Designing a nanobody against a Bacillota protein-tyrosine-phosphatase

Target sequence: MIKVMFVCHGNICRSPMAEFIMKKLVSDCGLTDEFYIASSATSTEELGNPVYPPARSELAEHSIGCAGKTAVQLRKSDYEKYDYFIGMDTANIRNMNRIF

Starting nanobody, numbered sequentially rather than by an antibody scheme: QVQLVESGGGSVQAGGSLRLSCAASGVTLSNYDIGWFRQAPGKQREFVAAIYRRGGKKYYADSVKGRFTITRDNAKNTMYLQMDSLKPEDTAVYYCNAYTSDDDEPEENYWGQGTQVTVSS

The two are predicted to dock like this:
């Protein structure tokens, strides 16, 4: 099983979009059992908030749901739990390196 | 039964103002992330403004920032959209929305029926 963590600043827009888009693609290919996909934030600004309304609307237009998602913080302990960490910009990568 | 009822729409000259209201029943709006969307004829529904229930953070579409103000009155279970400096491009049906999503719970997503706003040049 391949474990992927998408990371952005707030975890309400870019990284949740990537998470749910990838979940949809994996499901369409019949590979759901081969992937574990999540997303988290490098900051605490949005913790507990659901996906940003424009992002949620855009996902819905492509028949992609995001039910149950709220912003969570990237933890140092996640380093050992995931195979890939994917940042949305260079600041995400820099901040992720500071946490790990 | 959950209902969101928009009011305050109408026709106005460019540069004018309108205030939209969304009264809720069957839910307590303070438990939801709330917002306004709009749809012009032949276009996709687009985001206008929102308030997150946690922390009261407000977000606006770039096209309305500085001209529109979203507010919430929890005592009246009502949210508002103050629209100032209106432009013909703001002509649309405006919908209020109440949304919540939580771990392992069904997503709740409620929409009003819409109110027409028409801005003439």
């Amino acid at each position: 099983m391949i474990k992927v963590m998408f990371v952005c600043h707030g975890n309400i827009c870019r990284s949740p979009m990537a998470e749910f888009i990838m979940k949809k693609l994996v499901s369409d290919c019949g590979l759901t059992d081969e992937f574990y996909i999540a997303s988290s934030a490098t900051s605490t600004e949005e913790l507990g908030n659901p996906v940003y309304p424009p992002a949620r609307s855009e996902l819905a237009e492509h028949s992609i749901g995001c039910a149950g998602k709220t912003a969570v913080q990237l933890r140092k302990s996640d380093y050992e739990k995931y195979d890939y960490f994917i940042g949305m910009d260079t600041a995400n990568i820099r901040n992720m390196n500071r946490i790990f | 039964q959950v209902q969101l009822v928009e009011s305050g729409g109408g026709s106005v000259q460019a540069g004018g103002s309108l205030r939209l209201s969304c009264a809720a029943s069957g839910v307590t709006l303070s438990n939801y992330d709330i917002g306004w969307f709009r749809q012009a004829p032949g276009k996709q529904r687009e985001f206008v403004a929102a308030i997150y229930r946690r922390g009261g953070k407000k977000y606006y579409a770039d096209s309305v920032k500085g001209r529109f103000t979203i507010t919430r009155d929890n005592a009246k279970n009502t949210m508002y959209l103050q629209m100032d400096s209106l432009k013909p491009e703001d002509t649309a049906v405006y919908y209020c929305n109440a949304y919540t999503s939580d771990d392992d719970e069904p997503e709740e997503n409620y929409w009003g029926q819409g109110t027409q706003v028409t801005v003439s040049s």

All structures here are computed rather than measured, so every effect on binding is a prediction.

Step 1. In the binder's CDR3, Ser101 hydrogen-bonds to the backbone of target Gly68, while Asp102 only grazes that glycine. What does Ser101Asn/Asp102Thr do? Prediction: The pair is favored by the calculation and becomes the parent sequence, the design on which further edits are made. Asn101 hydrogen-bonds to the backbones of target Cys66 and Gly68 and rests against Ala67 and Gly68. Thr102 lightly touches target Gly68 and Thr70. The longer amide plausibly reaches more exposed backbone than serine can, though neither edit is tested alone.

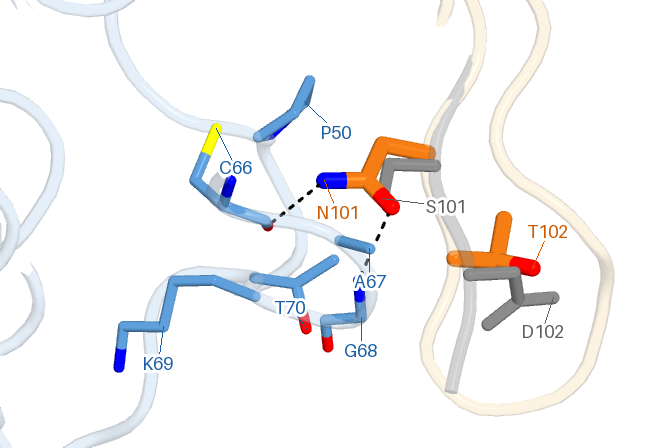
Ser101Asn/Asp102Thr near target Cys66, Ala67, Gly68 and Thr70, with old side chains gray, new ones orange and target residues blue. The close-ups each come from a single predicted structure, whose polar contacts are dashed; the text follows the consensus of the predictions, so the two can differ.

Step 2. In CDR2, binder Ala50 brushes target Pro53, Lys57 forms a salt bridge with target Glu46, and Tyr59 hydrogen-bonds to Glu46 while leaning on target Tyr52. In CDR3, Glu107 meets target Ala67. How does Ala50Ile/Lys57Tyr/Tyr59Leu/Glu107Thr fare? Prediction: It is strongly disfavored by the calculation, and the parent stays. No reliable complex emerges. Removing the charge and the hydroxyl that engage Glu46 is a likely cost, but any of the edits could contribute.

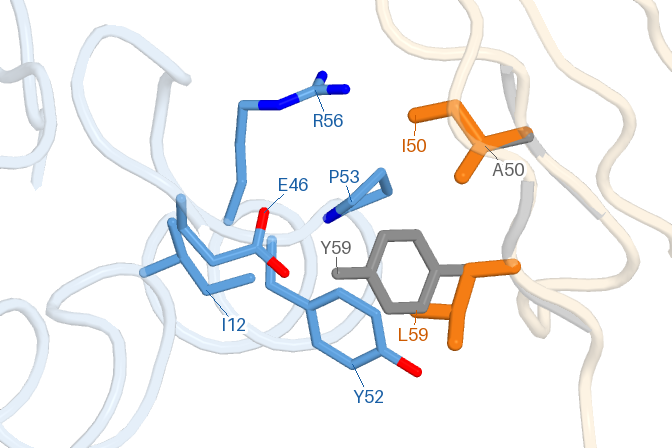
Tyr59Leu/Ala50Ile overlaid on the parent's pose, near target Glu46, Tyr52 and Pro53.

Step 3. Binder Asp33, in CDR1, sits against target Pro50, and Asn97, in CDR3, just reaches target Arg56. What follows from Asp33Ile/Asn97Gln? Prediction: These edits are predicted to impair binding severely and are dropped. The model cannot place the variant with confidence. Although a hydrophobic residue might seem a natural neighbor for proline, branched isoleucine may fit poorly here, and the longer glutamine could also interfere.

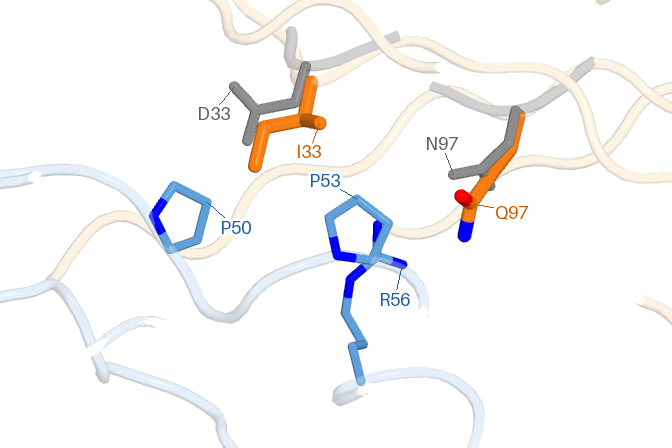
Asp33Ile/Asn97Gln overlaid on the parent's pose, near target Pro50, Pro53 and Arg56.

Step 4. Binder Asn101 hydrogen-bonds to the target backbone at Cys66 and Gly68, while Asp103 has only a glancing contact with Gly68. What is the effect of Asn101Val/Asp103Thr? Prediction: The calculation disfavors the pair, so the parent is kept. The bound arrangement is uncertain. Valine's side chain cannot form hydrogen bonds, which offers a likely explanation, although the threonine's share is unknown.

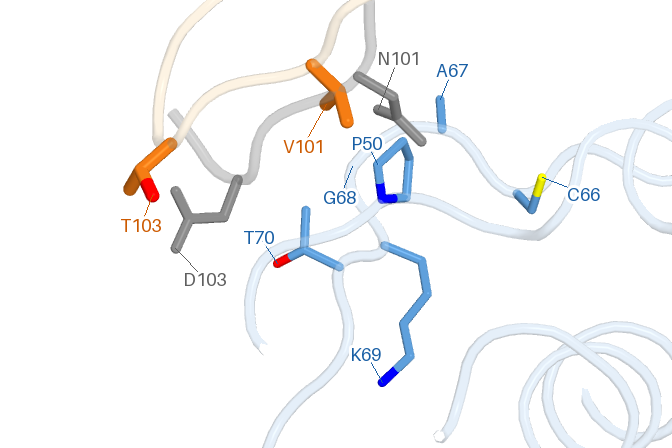
Asn101Val/Asp103Thr beside target Cys66, Ala67, Gly68 and Thr70.

Step 5. Binder Asp33 lies against target Pro50. What happens when Asp33Glu lengthens it by a methylene and keeps its charge? Prediction: The edit is predicted to impair binding and is not retained. Glu33 forms a salt bridge with target Arg56 and contacts Pro53, which binder Tyr52 now also meets. However, position 33 no longer rests on Pro50. The shorter side chain's fit appears to be worth more than the new ion pair.

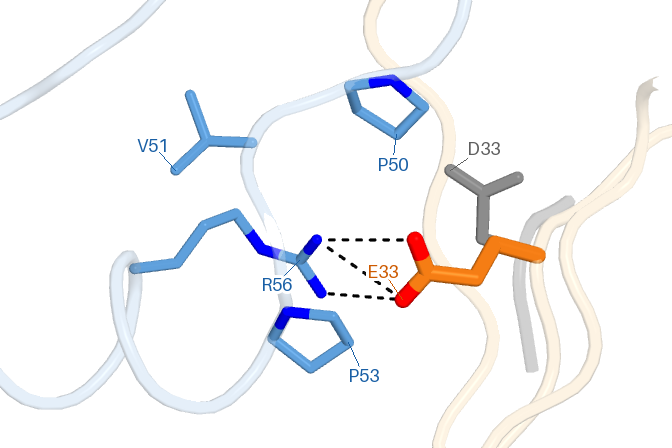
Asp33Glu among target Pro50, Pro53 and Arg56.

Step 6. Binder Tyr52, in CDR2, lies against target Asn49 and Pro50 and hydrogen-bonds to the backbones of target Pro50 and Tyr52. Binder Tyr59 engages target Glu46 and Tyr52, binder Tyr99 in CDR3 covers target Pro50 and Arg56, and binder Thr102 skims target Gly68 and Thr70. How does Tyr52Leu/Tyr59Val/Tyr99Asp/Thr102His compare? Prediction: The calculation heavily disfavors it, leaving the parent in place. No dependable binding mode is found. Losing these tyrosines probably strips away both broad packing surfaces and hydrogen bonds, but the individual costs cannot be separated.

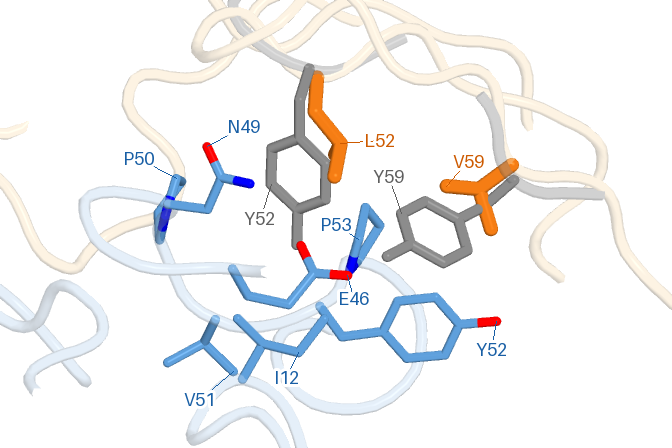
Tyr52Leu/Tyr59Val overlaid on the parent's pose, near target Glu46, Asn49, Pro50 and Tyr52.

Step 7. Within CDR3, binder Asn101 holds the backbone of target Cys66 and Gly68, and Asn109 is in marginal contact with target Arg56. What comes of Asn101Gly/Asn109Gly? Prediction: A large impairment of binding is predicted, and the edits are discarded. The variant's position on the target is unresolved. Glycine removes the bonding amide at 101, and the paired glycines may also make the loop more flexible and costlier to order.

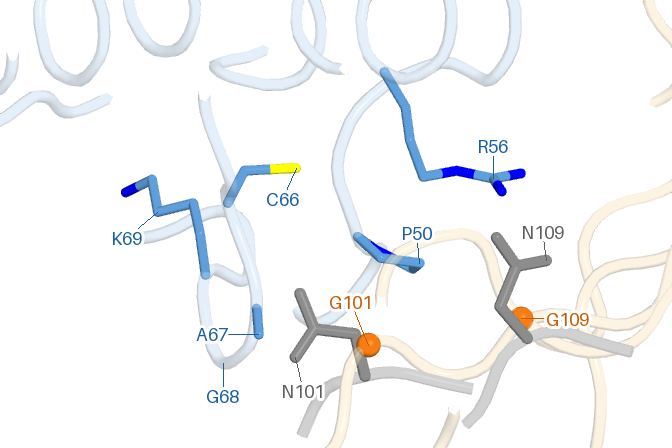
Asn101Gly/Asn109Gly near target Arg56, Cys66 and Gly68.

Step 8. Binder Tyr99 rests on target Pro50 and Arg56, and Asn101 bonds to the target's Cys66–Gly68 stretch. What does Tyr99Leu/Asn101Ser do, with position 101 returning to its starting residue? Prediction: It is strongly disfavored by the calculation, and the parent stands. The model offers no trustworthy complex. Serine is compatible with a defined interface in the starting design, so suspicion falls mainly on leucine, which lacks tyrosine's flat ring and hydroxyl. That remains an inference from a paired change.

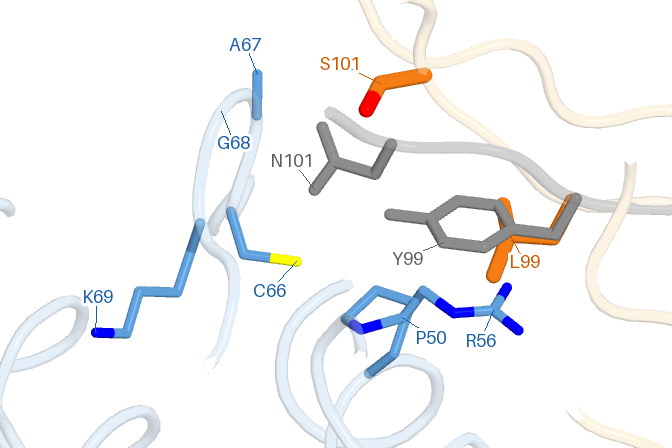
Tyr99Leu/Asn101Ser overlaid on the parent's pose, near target Pro50, Arg56, Cys66 and Gly68.

Step 9. Binder Asp33 contacts target Pro50, and aromatic rings often stack well on proline. How does Asp33Tyr fare? Prediction: This single edit is predicted to impair binding greatly and is set aside. The variant cannot be positioned reliably. Binder Tyr52 and Tyr99 already flank Pro50, so there may be no room for another ring. Together with the glutamate result, this suggests that position 33 needs a compact side chain.

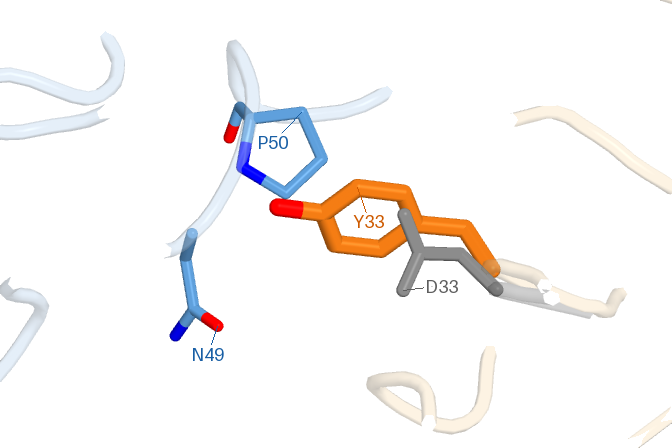
Asp33Tyr overlaid on the parent's pose, beside target Asn49 and Pro50.

Step 10. Binder Asp103 lies at the edge of the interface, only brushing target Gly68. What is the effect of Asp103Pro? Prediction: The edit is predicted to improve binding greatly and joins the parent sequence. Pro103 makes only light contact with target Gly68 and Thr70, while over in CDR2, binder Arg54 gains a hydrogen bond to the backbone of target Leu47. The local contacts hardly explain so large a gain. Proline restricts backbone rotation and may hold CDR3 in a shape suited to the target.

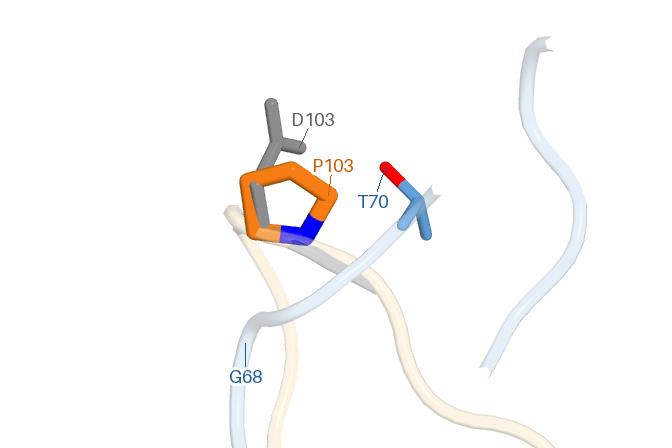
Asp103Pro next to target Gly68 and Thr70.

Step 11. The amide of binder Asn101 faces the backbone of target Cys66 and Gly68. What happens with Asn101Asp, which keeps nearly the same shape but adds a negative charge? Prediction: The calculation strongly disfavors it, and Asn101 stays. No convincing bound structure is obtained. A carboxylate cannot donate hydrogen bonds and would repel nearby backbone carbonyls, so this site probably needs a neutral donor as well as the appropriate size.

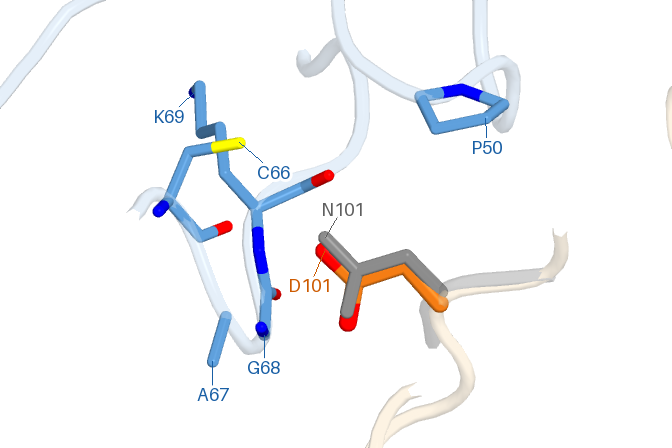
Asn101Asp overlaid on the parent's pose, near target Cys66, Ala67 and Gly68.

Step 12. Binder Gly55 and Lys58 in CDR2, and Thr100 and Glu108 in CDR3, have no consistent contact with the target. What does Gly55Arg/Lys58Ile/Thr100Leu/Glu108Ile do? Prediction: The set is favored by the calculation, and all its edits enter the parent sequence. Arg55 hydrogen-bonds to the backbones of target Glu45 and Leu47, and binder Tyr59 gains contact with target Ile12. Ile58, Leu100 and Ile108 still make no lasting contact. A long, positive donor suits this acidic loop, making arginine a plausible contributor, though the other edits could help indirectly.

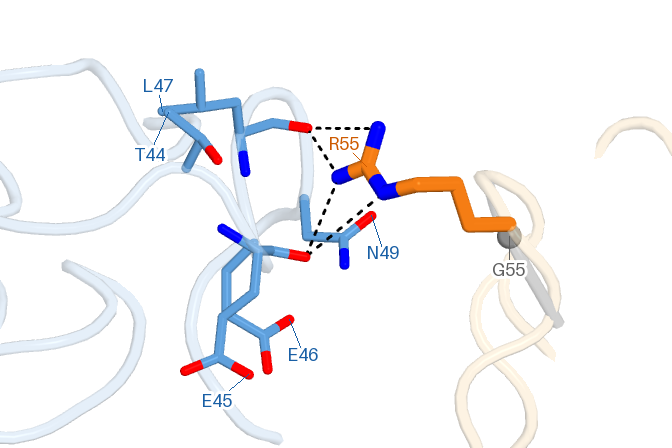
Gly55Arg beside target Glu45, Glu46 and Leu47.

Step 13. Binder Asp33 and Tyr99 both lie against target Pro50, and Tyr99 also meets target Arg56. How does the less polar combination Asp33Val/Tyr99Phe fare? Prediction: It is predicted to impair binding sharply and is not carried forward. The model finds no well-defined placement. Valine is compact and phenylalanine keeps the ring, so the carboxylate, the hydroxyl or both may matter beyond simply filling space.

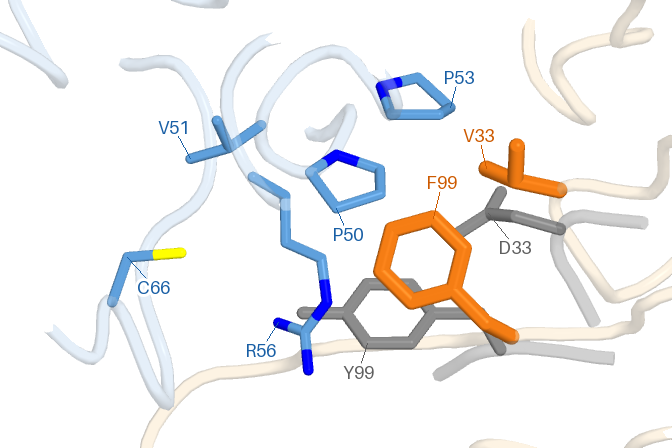
Asp33Val/Tyr99Phe near target Pro50, Pro53 and Arg56.

Step 14. Binder Pro103 touches target Gly68 and Thr70 only lightly. What follows from Pro103Leu? Prediction: The edit is disfavored by the calculation, so proline remains. Leu103 grazes Gly68 and no longer reaches Thr70. Since leucine is also nonpolar and uncharged, the result supports the idea that proline contributes through backbone shape, beyond merely replacing the original aspartate's charge.

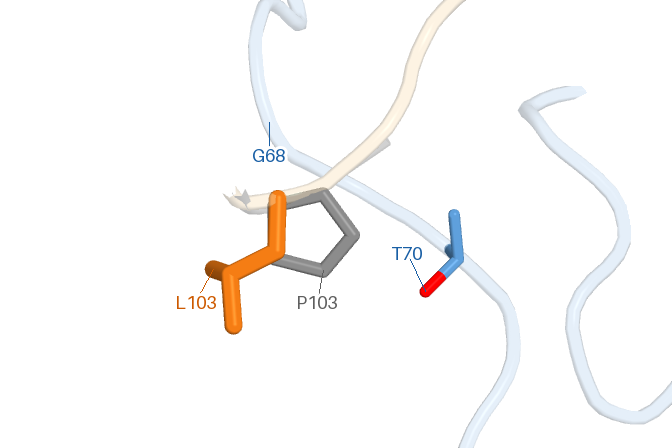
Pro103Leu next to target Gly68 and Thr70.

Step 15. Binder Tyr99 spans target Pro50 and the positively charged Arg56. What does Tyr99Asp do on its own? Prediction: Binding is predicted to be severely impaired, and the parent is unchanged. No credible complex forms in the model, so there is no evidence of a salt bridge to Arg56. Short, charged aspartate probably cannot replace the broad surface that tyrosine lays across the proline and arginine.

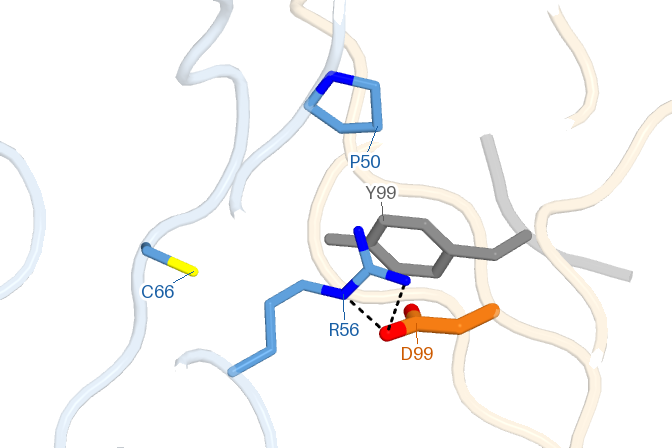
Tyr99Asp near target Pro50, Arg56 and Cys66.

Step 16. Binder Arg55 hydrogen-bonds to the backbones of target Glu45 and Leu47, while Pro103 skims target Gly68 and Thr70. How does Arg55His/Pro103Tyr compare? Prediction: The calculation strongly disfavors the pair, and it is dropped. His55 only brushes target Glu45, Leu47 and Asn49, and Tyr103 makes the same faint contacts as proline. Binder Tyr52 and Tyr59 lose target Ile12, and Lys57 no longer lies against target Glu46. New contacts of binder Tyr52 with target Pro53 and binder Arg54 with target Asn49 do not compensate. Histidine's shorter reach and the loss of proline's restraint may both contribute.

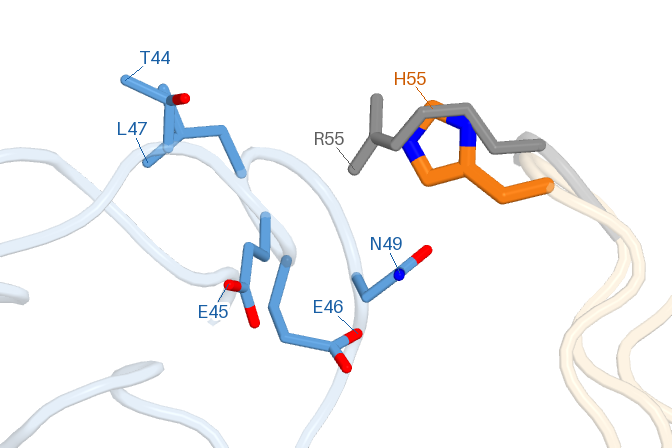
Arg55His beside target Glu45, Leu47 and Asn49.

Step 17. Binder Asp33 rests on target Pro50, while Tyr59 contacts target Ile12 and Tyr52 and hydrogen-bonds to Glu46. What is the effect of Asp33Glu/Tyr59Lys? Prediction: The pair is predicted to impair binding greatly, and the parent is retained. Glu33 forms a salt bridge with target Arg56 but leaves Pro50. Lys59 forms one with target Glu46 and still meets target Tyr52, but loses Ile12. Binder Phe47 gains contact with target Tyr52. Meanwhile, binder Tyr52 shifts toward target Pro53, giving up its packing against Pro50 and its backbone hydrogen bonds. The added ion pairs apparently cannot repay this disruption of the central fit.

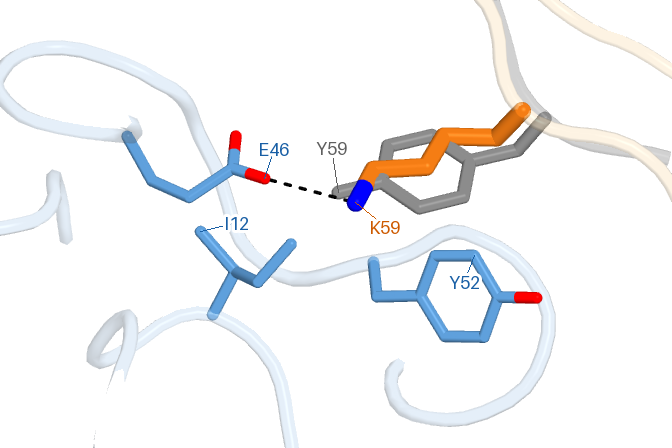
Tyr59Lys among target Ile12, Glu46 and Tyr52.

The best design is the parent sequence reached in step 12, carrying Gly55Arg/Lys58Ile/Thr100Leu/Ser101Asn/Asp102Thr/Asp103Pro/Glu108Ile. The calculation strongly favors it over the starting nanobody and models its interface with confidence.

Final sequence: QVQLVESGGGSVQAGGSLRLSCAASGVTLSNYDIGWFRQAPGKQREFVAAIYRRRGKIYYADSVKGRFTITRDNAKNTMYLQMDSLKPEDTAVYYCNAYLNTPDEPEINYWGQGTQVTVSS

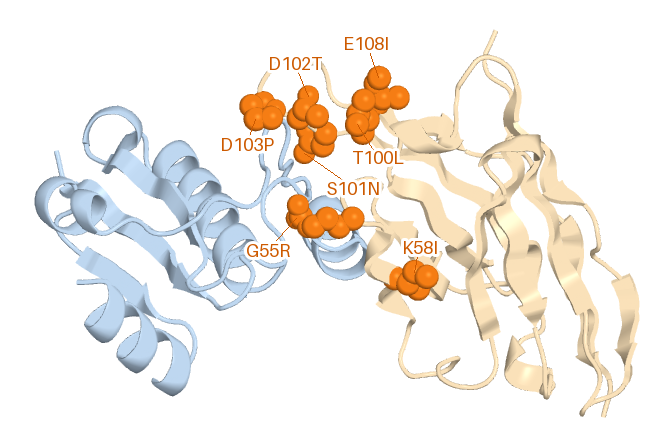
The whole final complex, with the target pale blue, the binder pale orange and side chains that differ from the start shown as orange spheres.

The predictions favor a binder that fits closely around target Pro50, using a short aspartate at 33 and tyrosines at 52 and 99. Binder Tyr52 combines packing with backbone hydrogen bonds, and Tyr99 extends to target Arg56. Framework Phe47 covers target Pro53 and Pro54, although that position is never varied.

Along the target's acidic loop, the favored design presents long, positive side chains: Arg54 and Arg55 bond to the backbone, and Lys57 forms salt bridges with target Glu45 and Glu46. Binder Tyr59 adds a hydroxyl for Glu46 and a ring for target Ile12 and Tyr52. At the target's Cys66–Gly68 stretch, the predictions favor a neutral amide at binder position 101 and proline at 103, with binder Glu107 resting against target Ala67.

The calculations argue against larger or hydrophobic residues at 33, a negative charge at 99 or 101, and replacing Pro103. Variants that give up the interface tyrosines are consistently disfavored, as are those that gain salt bridges at the expense of the fit around Pro50.